# A minibinder on the strand edge and helices of UPF0336 protein EW640_14235

The surface covered by this binder ran from an exposed β-strand edge, across a patch of proline and aromatic residues, to the end of a helix and its neighbouring loops. It belongs to UPF0336 protein EW640_14235 from Actinomycetes. All structures and outcomes here were predicted computationally, and real binding may differ.

Target sequence: MAVNTELQGASYALPEPYEVSREAIIEFARATGATNRAHRSAEAAAEFGYADVVAPPTFAVIASQRAEALYISSPEAGIDFSRVVHGSEQFTYTRPIVAGDRLNAVCHVDGLREAGGHAMITTRTELTDANSDDAPVVTVTSTIVVRGGEA

Starting binder, 90 residues: RLSRFERKRKVVEEIAGEILKEFDPEAFLRSRGKGTLELPALSPEKQAELVRRLRAGLREAGEDVSLERAERMVRRLEILKAIEVIEELR

In the starting model, binder residues 35–39 paired with the target strand from E89 to Y93. Binder helix 2 lay against target F48, Y50 and P57, while helices 1 and 5 met the target helix around A31. Each round introduced mutations into the incumbent, the best design up to that point.

## The target helix and the patch around P57

Round 1 made E13W/A16T, and the variant was predicted to bind less strongly than the starting design, which was kept. Binder E13 had rested against target R30 and A31, whereas the tryptophan reached target F28 and I62. Threonine at 16 lost the alanine's contact with target T32. Both larger side chains may have fitted poorly against the end of this helix.

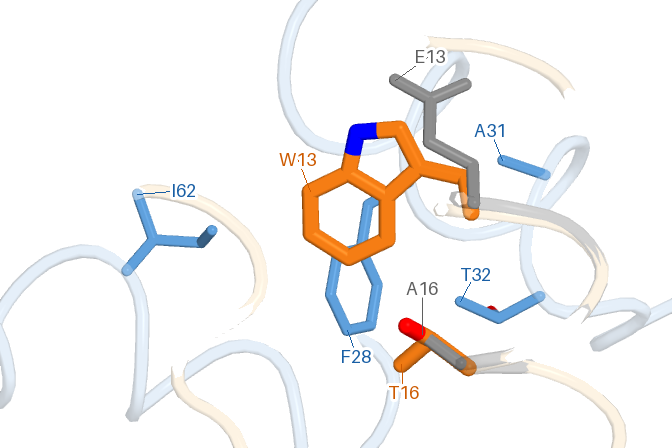
E13W/A16T, with the old binder overlaid on the new pose, old side chains in gray, new ones in orange and target F28, A31, T32 and I62 in blue. In every panel, a dashed line is a polar contact in that particular model; the discussion ignores those that don't recur across predictions.

In round 2, the R30E/L37A change decreased the binder's predicted affinity and was dropped. Alanine at 37 kept the backbone hydrogen bond to target F91 but no longer reached P57. Binder positions 30 and 26 both lost contact with target F48. Reduced cover of either nonpolar ring could explain the decline.

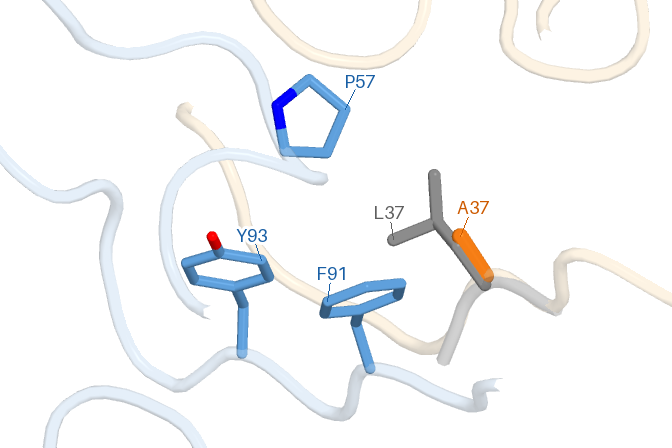
L37A beside target P57, F91 and Y93.

The E13D/F28Y mutant of round 3 was expected to bind far less avidly than the incumbent and was discarded. The shorter aspartate left target R30 and only grazed A31. Tyrosine at binder 28 retained target P57 and P96 but lost Y93, and the pose shifted. Either the shortened reach or a hydroxyl in a largely nonpolar site may have been responsible.

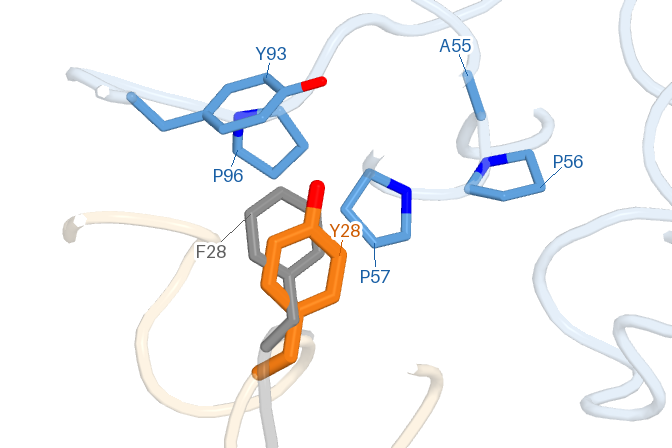
F28Y among target A55, P56, P57, Y93 and P96.

Round 4 modified the binder through F23M/E26L/E38R, and its computed affinity held steady, so the incumbent stayed. Methionine covered target T58 and F91 as phenylalanine had, and leucine took over the contact with target F48. Arginine at 38 gave up the hydrogen bond to target Q90, suggesting that this bond was dispensable or its loss was offset.

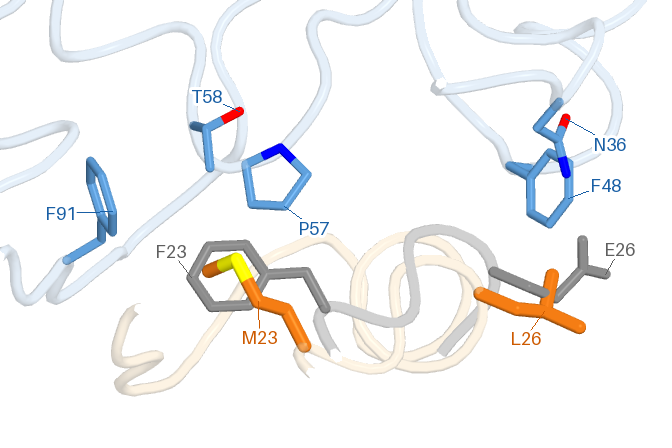
F23M/E26L with target N36, F48, P57, T58 and F91.

## The strand from H86 and the helix around A31

Relative to the incumbent, P25S/I79A in round 5 was predicted to favor complex formation, and both mutations were carried forward. Alanine at 79 preserved the contact with target H86 and the backbone hydrogen bond to Q65. Proline at 25 had brushed target H39, the serine found no stable partner, and binder F23 gained target P57. These small differences did not clearly explain the gain.

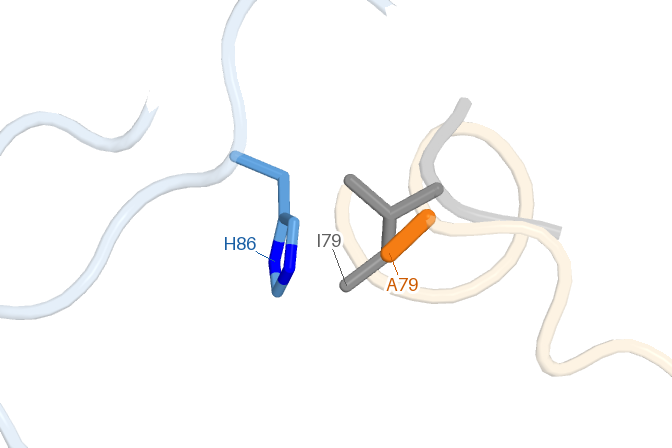
I79A next to target H86.

Round 6 tried E13Q/A41P, which in the model bound far less strongly than the new incumbent and was not kept. The pose shifted, position 13 came away from target R30 and A31, and position 41 nearly lost target G87. Proline restricts the backbone and removes its amide hydrogen, which may have disturbed the loop following the binder's strand, although its effect was not isolated.

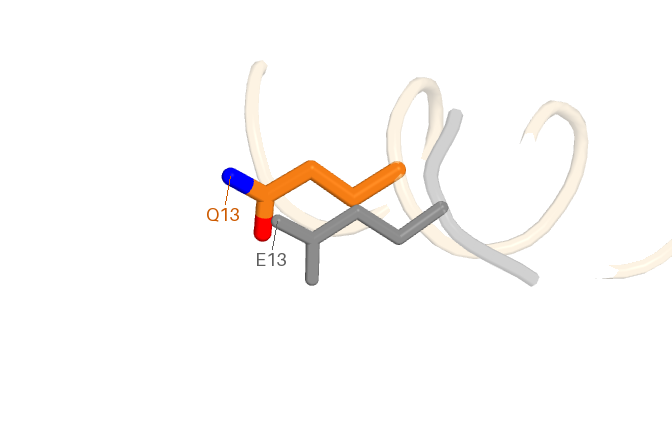
E13Q, with the old binder overlaid on the new pose and no target residue near enough to draw.

In round 7, R9Y/I83F sharply decreased predicted affinity and was rejected. Tyrosine at 9 removed a positive charge near target R30 and hydrogen-bonded to that arginine and the A31 backbone. However, phenylalanine at 83 kept only target E27, where isoleucine had also touched F28. Binder E13 lost target R30, and binder K81 lost its bond to Q65. The rings may have displaced more useful contacts than they supplied.

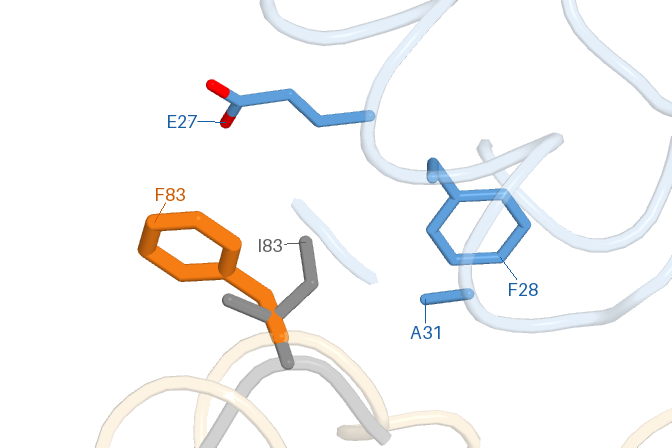
I83F with target E27, F28 and A31.

The L37Y/A41S mutant of round 8 was expected to bind much as the incumbent did, and did not replace it. Tyrosine kept the backbone bond to target F91 and contact with Y93, while losing P57. Serine let go of target G87, and binder L39 gained contact with E89. Taken with round 2, this suggested that bulk at 37 mattered more than touching P57 specifically.

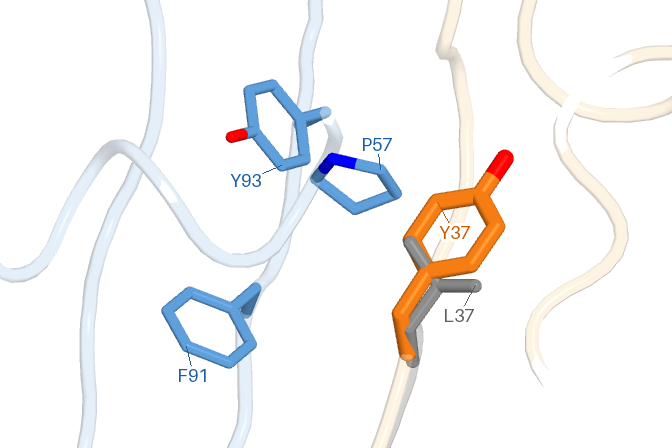
L37Y beside target P57, F91 and Y93.

Round 9 altered the binder through E13Q/L20T/E26D, and its predicted affinity rose, making this the incumbent. Glutamine stayed against target R30 and A31 and added a hydrogen bond to the R30 backbone; its amide can donate to a carbonyl, which a carboxylate cannot. The smaller residues at 20 and 26 largely withdrew from target T32 and F48, respectively, while binder G17 formed a backbone bond with T32. Helix 1 may thus have seated more closely. E13Q had also appeared in round 6, so the accompanying mutations evidently mattered.

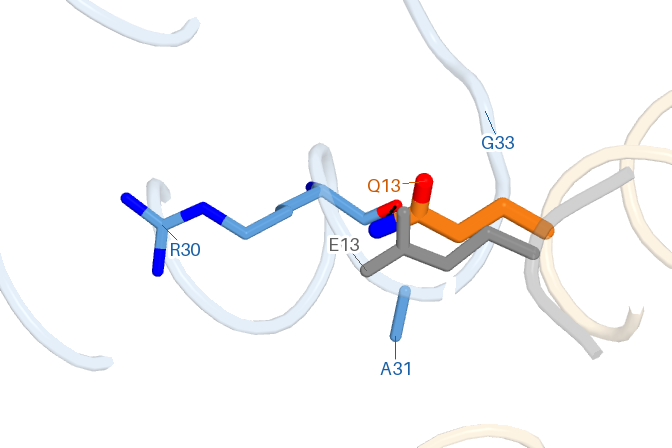
E13Q with target R30, A31 and G33.

In round 10, G17A/I83V seemed to leave modelled complex formation unaffected, and the incumbent stood. Valine reached target E27 and F28 just as isoleucine had. Alanine at 17 lost the backbone bond to target T32, and binder Q13 traded its packing against target R30 and A31 for G33. Helix 1 apparently tolerated some rearrangement.

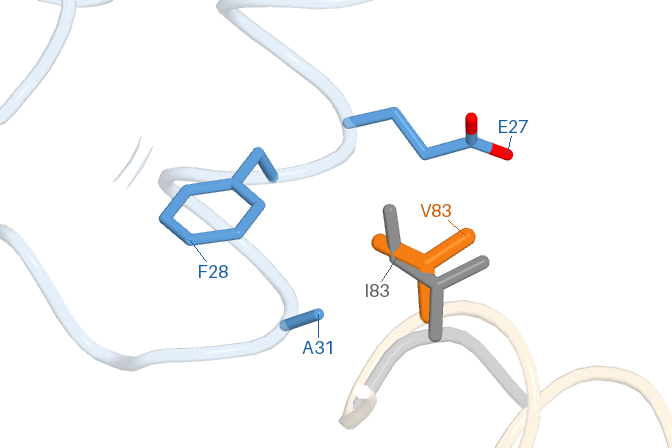
I83V against target E27, F28 and A31.

## The site around Y50 and the turn at G33

Round 11 introduced L29Y/A41P/I83H, a variant predicted to bind far less strongly and therefore set aside. Binder L29 had nestled among target H39, F48, Y50 and V54. Tyrosine added a hydrogen bond to the target A55 backbone but lost the packing against Y50, and binder S25 lost the contacts it had by then acquired with target N36 and H39. Histidine at 83 left target E27 and F28, while proline at 41 touched G87 and S88. Any of these mutations could have contributed.

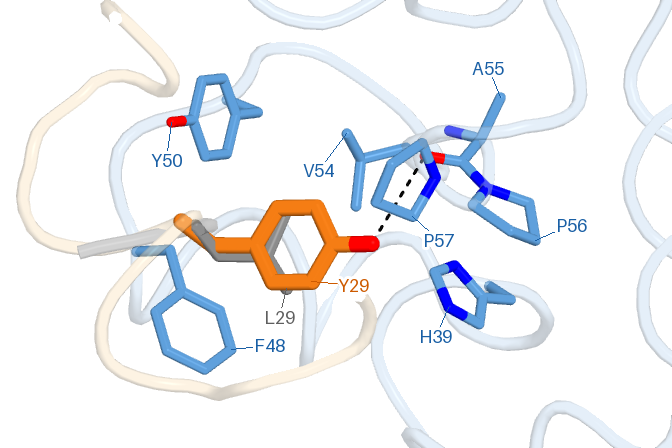
L29Y among target H39, F48, Y50, V54, A55, P56 and P57.

The Q13K/E38L/A82I change in round 12 greatly decreased computed affinity and was dropped. Lysine lost the bond to the target R30 backbone, and leucine at 38 touched target Q90 without hydrogen bonding. Isoleucine at 82 extended from target A31 to T32, as binder A16 and G17 both lost T32. It may have crowded helix 1, though the positive charge at 13 was another plausible cause.

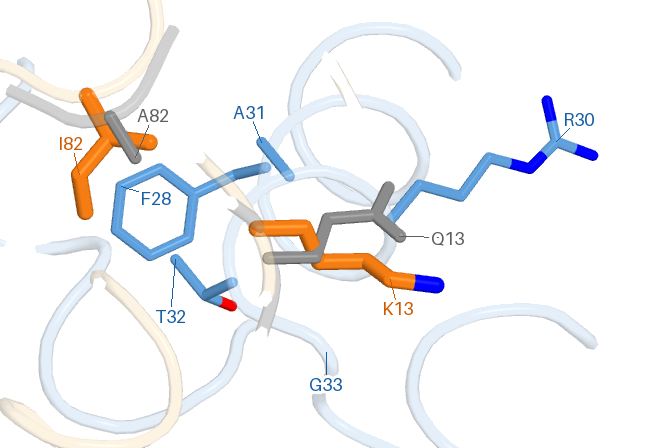
Q13K/A82I with target F28, R30, A31, T32 and G33.

Round 13's Q13D/G33L mutant was expected to bind much less avidly, and the incumbent remained. Aspartate lost the bond to the target R30 backbone and merely skimmed that helix end. Leucine at 33 made fuller contact than glycine, covering target P57, Y93 and P96, but binder F28 lost Y93, as if the two competed for space. As in round 3, aspartate seemed too short for position 13.

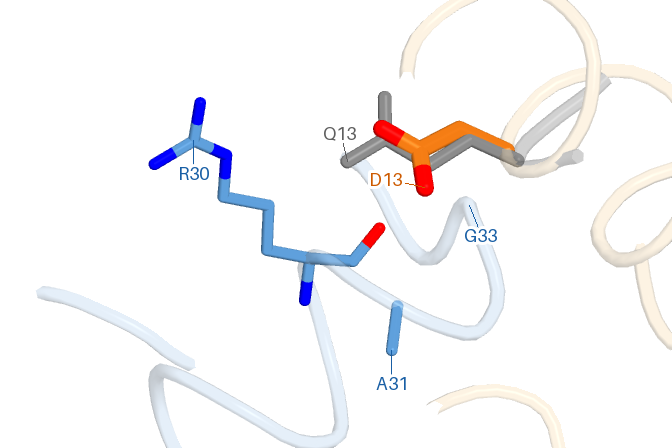
Q13D near target R30, A31 and G33.

## From T58 and V61 along the strand edge

In round 14 the binder received S25L/F28I/L80H, and its predicted affinity fell steeply, so none was retained. Leucine at 25 exchanged target N36 and a hydrogen bond to H39 for contact with P57. Isoleucine at 28 fell short of target P96. Histidine at 80 still lay against target T58 and V61, but neighbouring binder K81 lost its bond to Q65. The losses were too widespread to assign to one mutation.

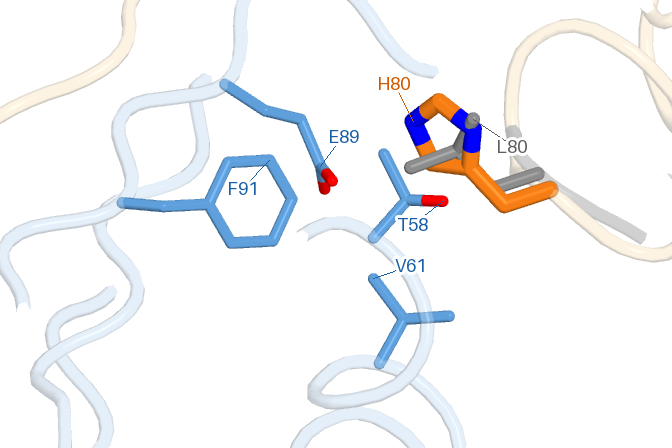
L80H with target T58, V61, E89 and F91.

Relative to the incumbent, G17A/K34G/I83V in round 15 left predicted complex formation about the same and was not adopted. As in round 10, valine preserved the contacts with target E27 and F28, and alanine lost the bond to T32. The added K34G removed a contact with target T94 without changing the outcome, so that lysine probably contributed little.

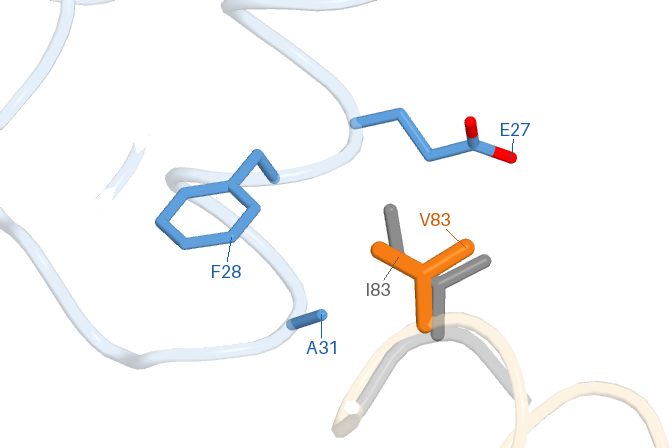
I83V beside target E27, F28 and A31.

Round 16 made F28A/T36I, which appeared in the prediction to bind less strongly and was discarded. Alanine vacated the ring's place on target P57, Y93 and P96. Isoleucine at 36 touched target Q90 and T92 but lacked the hydroxyl that had bonded to T92. Uncovering the nonpolar patch was a likely cost, and the lost bond may have added to it.

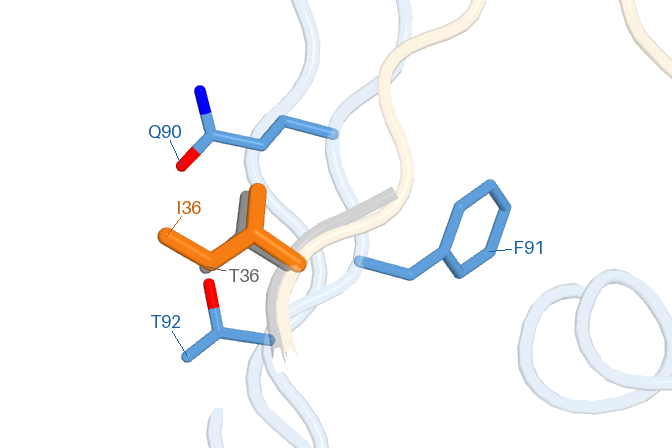
T36I across from target Q90, F91 and T92.

In round 17, A41I/I86V decreased modelled affinity, leaving the incumbent in place. Isoleucine at 41 met target S88 instead of G87, and the shorter valine at 86 scarcely reached target A31. Extra bulk in the loop or looser packing of helix 5 could account for this.

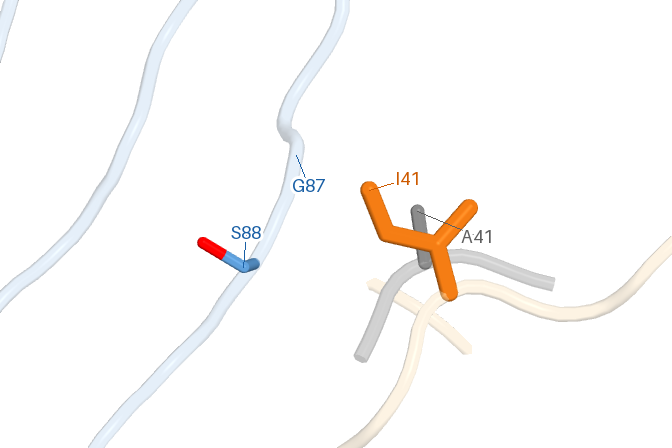
A41I with target G87 and S88.

The L29K/K34N/L80K mutant of round 18 was expected to bind far less avidly and was rejected. Lysine at 29 lost target H39, F48, Y50 and V54, along with the backbone hydrogen bond to Y50. Asparagine at 34 kept target T94. Lysine at 80 retained target T58 and V61, adding F28 and a salt bridge to E89. That bridge apparently could not repay the cost of putting charges where leucines had packed.

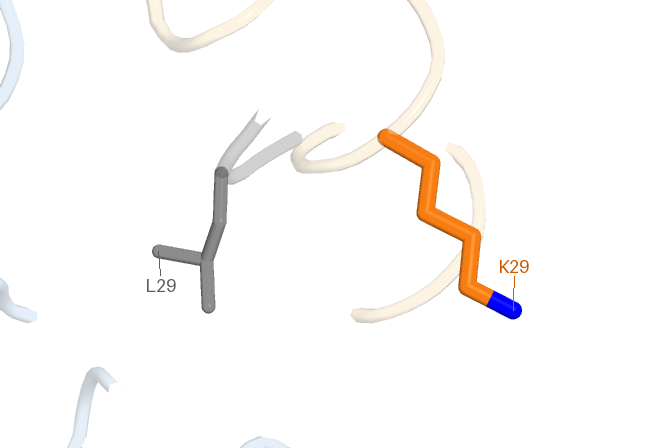
L29K, with the old binder overlaid on the new pose and no target residue close enough to show.

## The whole interface

The best design came from round 9 and carried E13Q/L20T/P25S/E26D/I79A. It was predicted to bind far better than the start, with a confidently modelled interface.

Final binder: RLSRFERKRKVVQEIAGEITKEFDSDAFLRSRGKGTLELPALSPEKQAELVRRLRAGLREAGEDVSLERAERMVRRLEALKAIEVIEELR

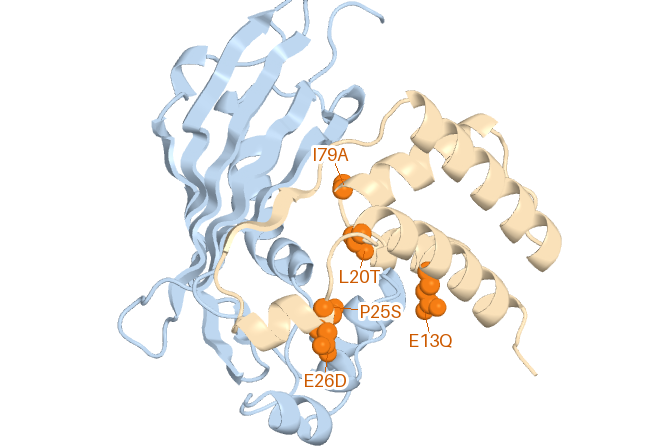
The final complex, with the target in pale blue, the binder in pale orange and side chains that differ from the start as orange spheres.

The predictions favored a binder that paired its residues 35–39 with the target's E89–Y93 edge and flanked that strand with nonpolar packing. Binder F28 covered target P57, Y93 and P96, binder L29 filled the site around Y50, and binder L80 lay on T58 and V61. Position 37 accepted leucine or tyrosine, and position 83 suited a β-branched isoleucine or valine. At the target's helix end, the preferred combination was glutamine at binder 13, able to bond to the backbone, together with T20 and D26. Serine at 25 and alanine at 79 were likewise favored as a pair.

The predictions disfavored designs with aspartate, lysine or tryptophan at binder 13, proline at 41, a ring at 83, alanine at 37, or the tested replacements of F28, L29 and L80. Those mutations all came in combinations, so their individual costs remained uncertain. Across the run, a new hydrogen bond or salt bridge often failed to rescue a design that had lost established packing.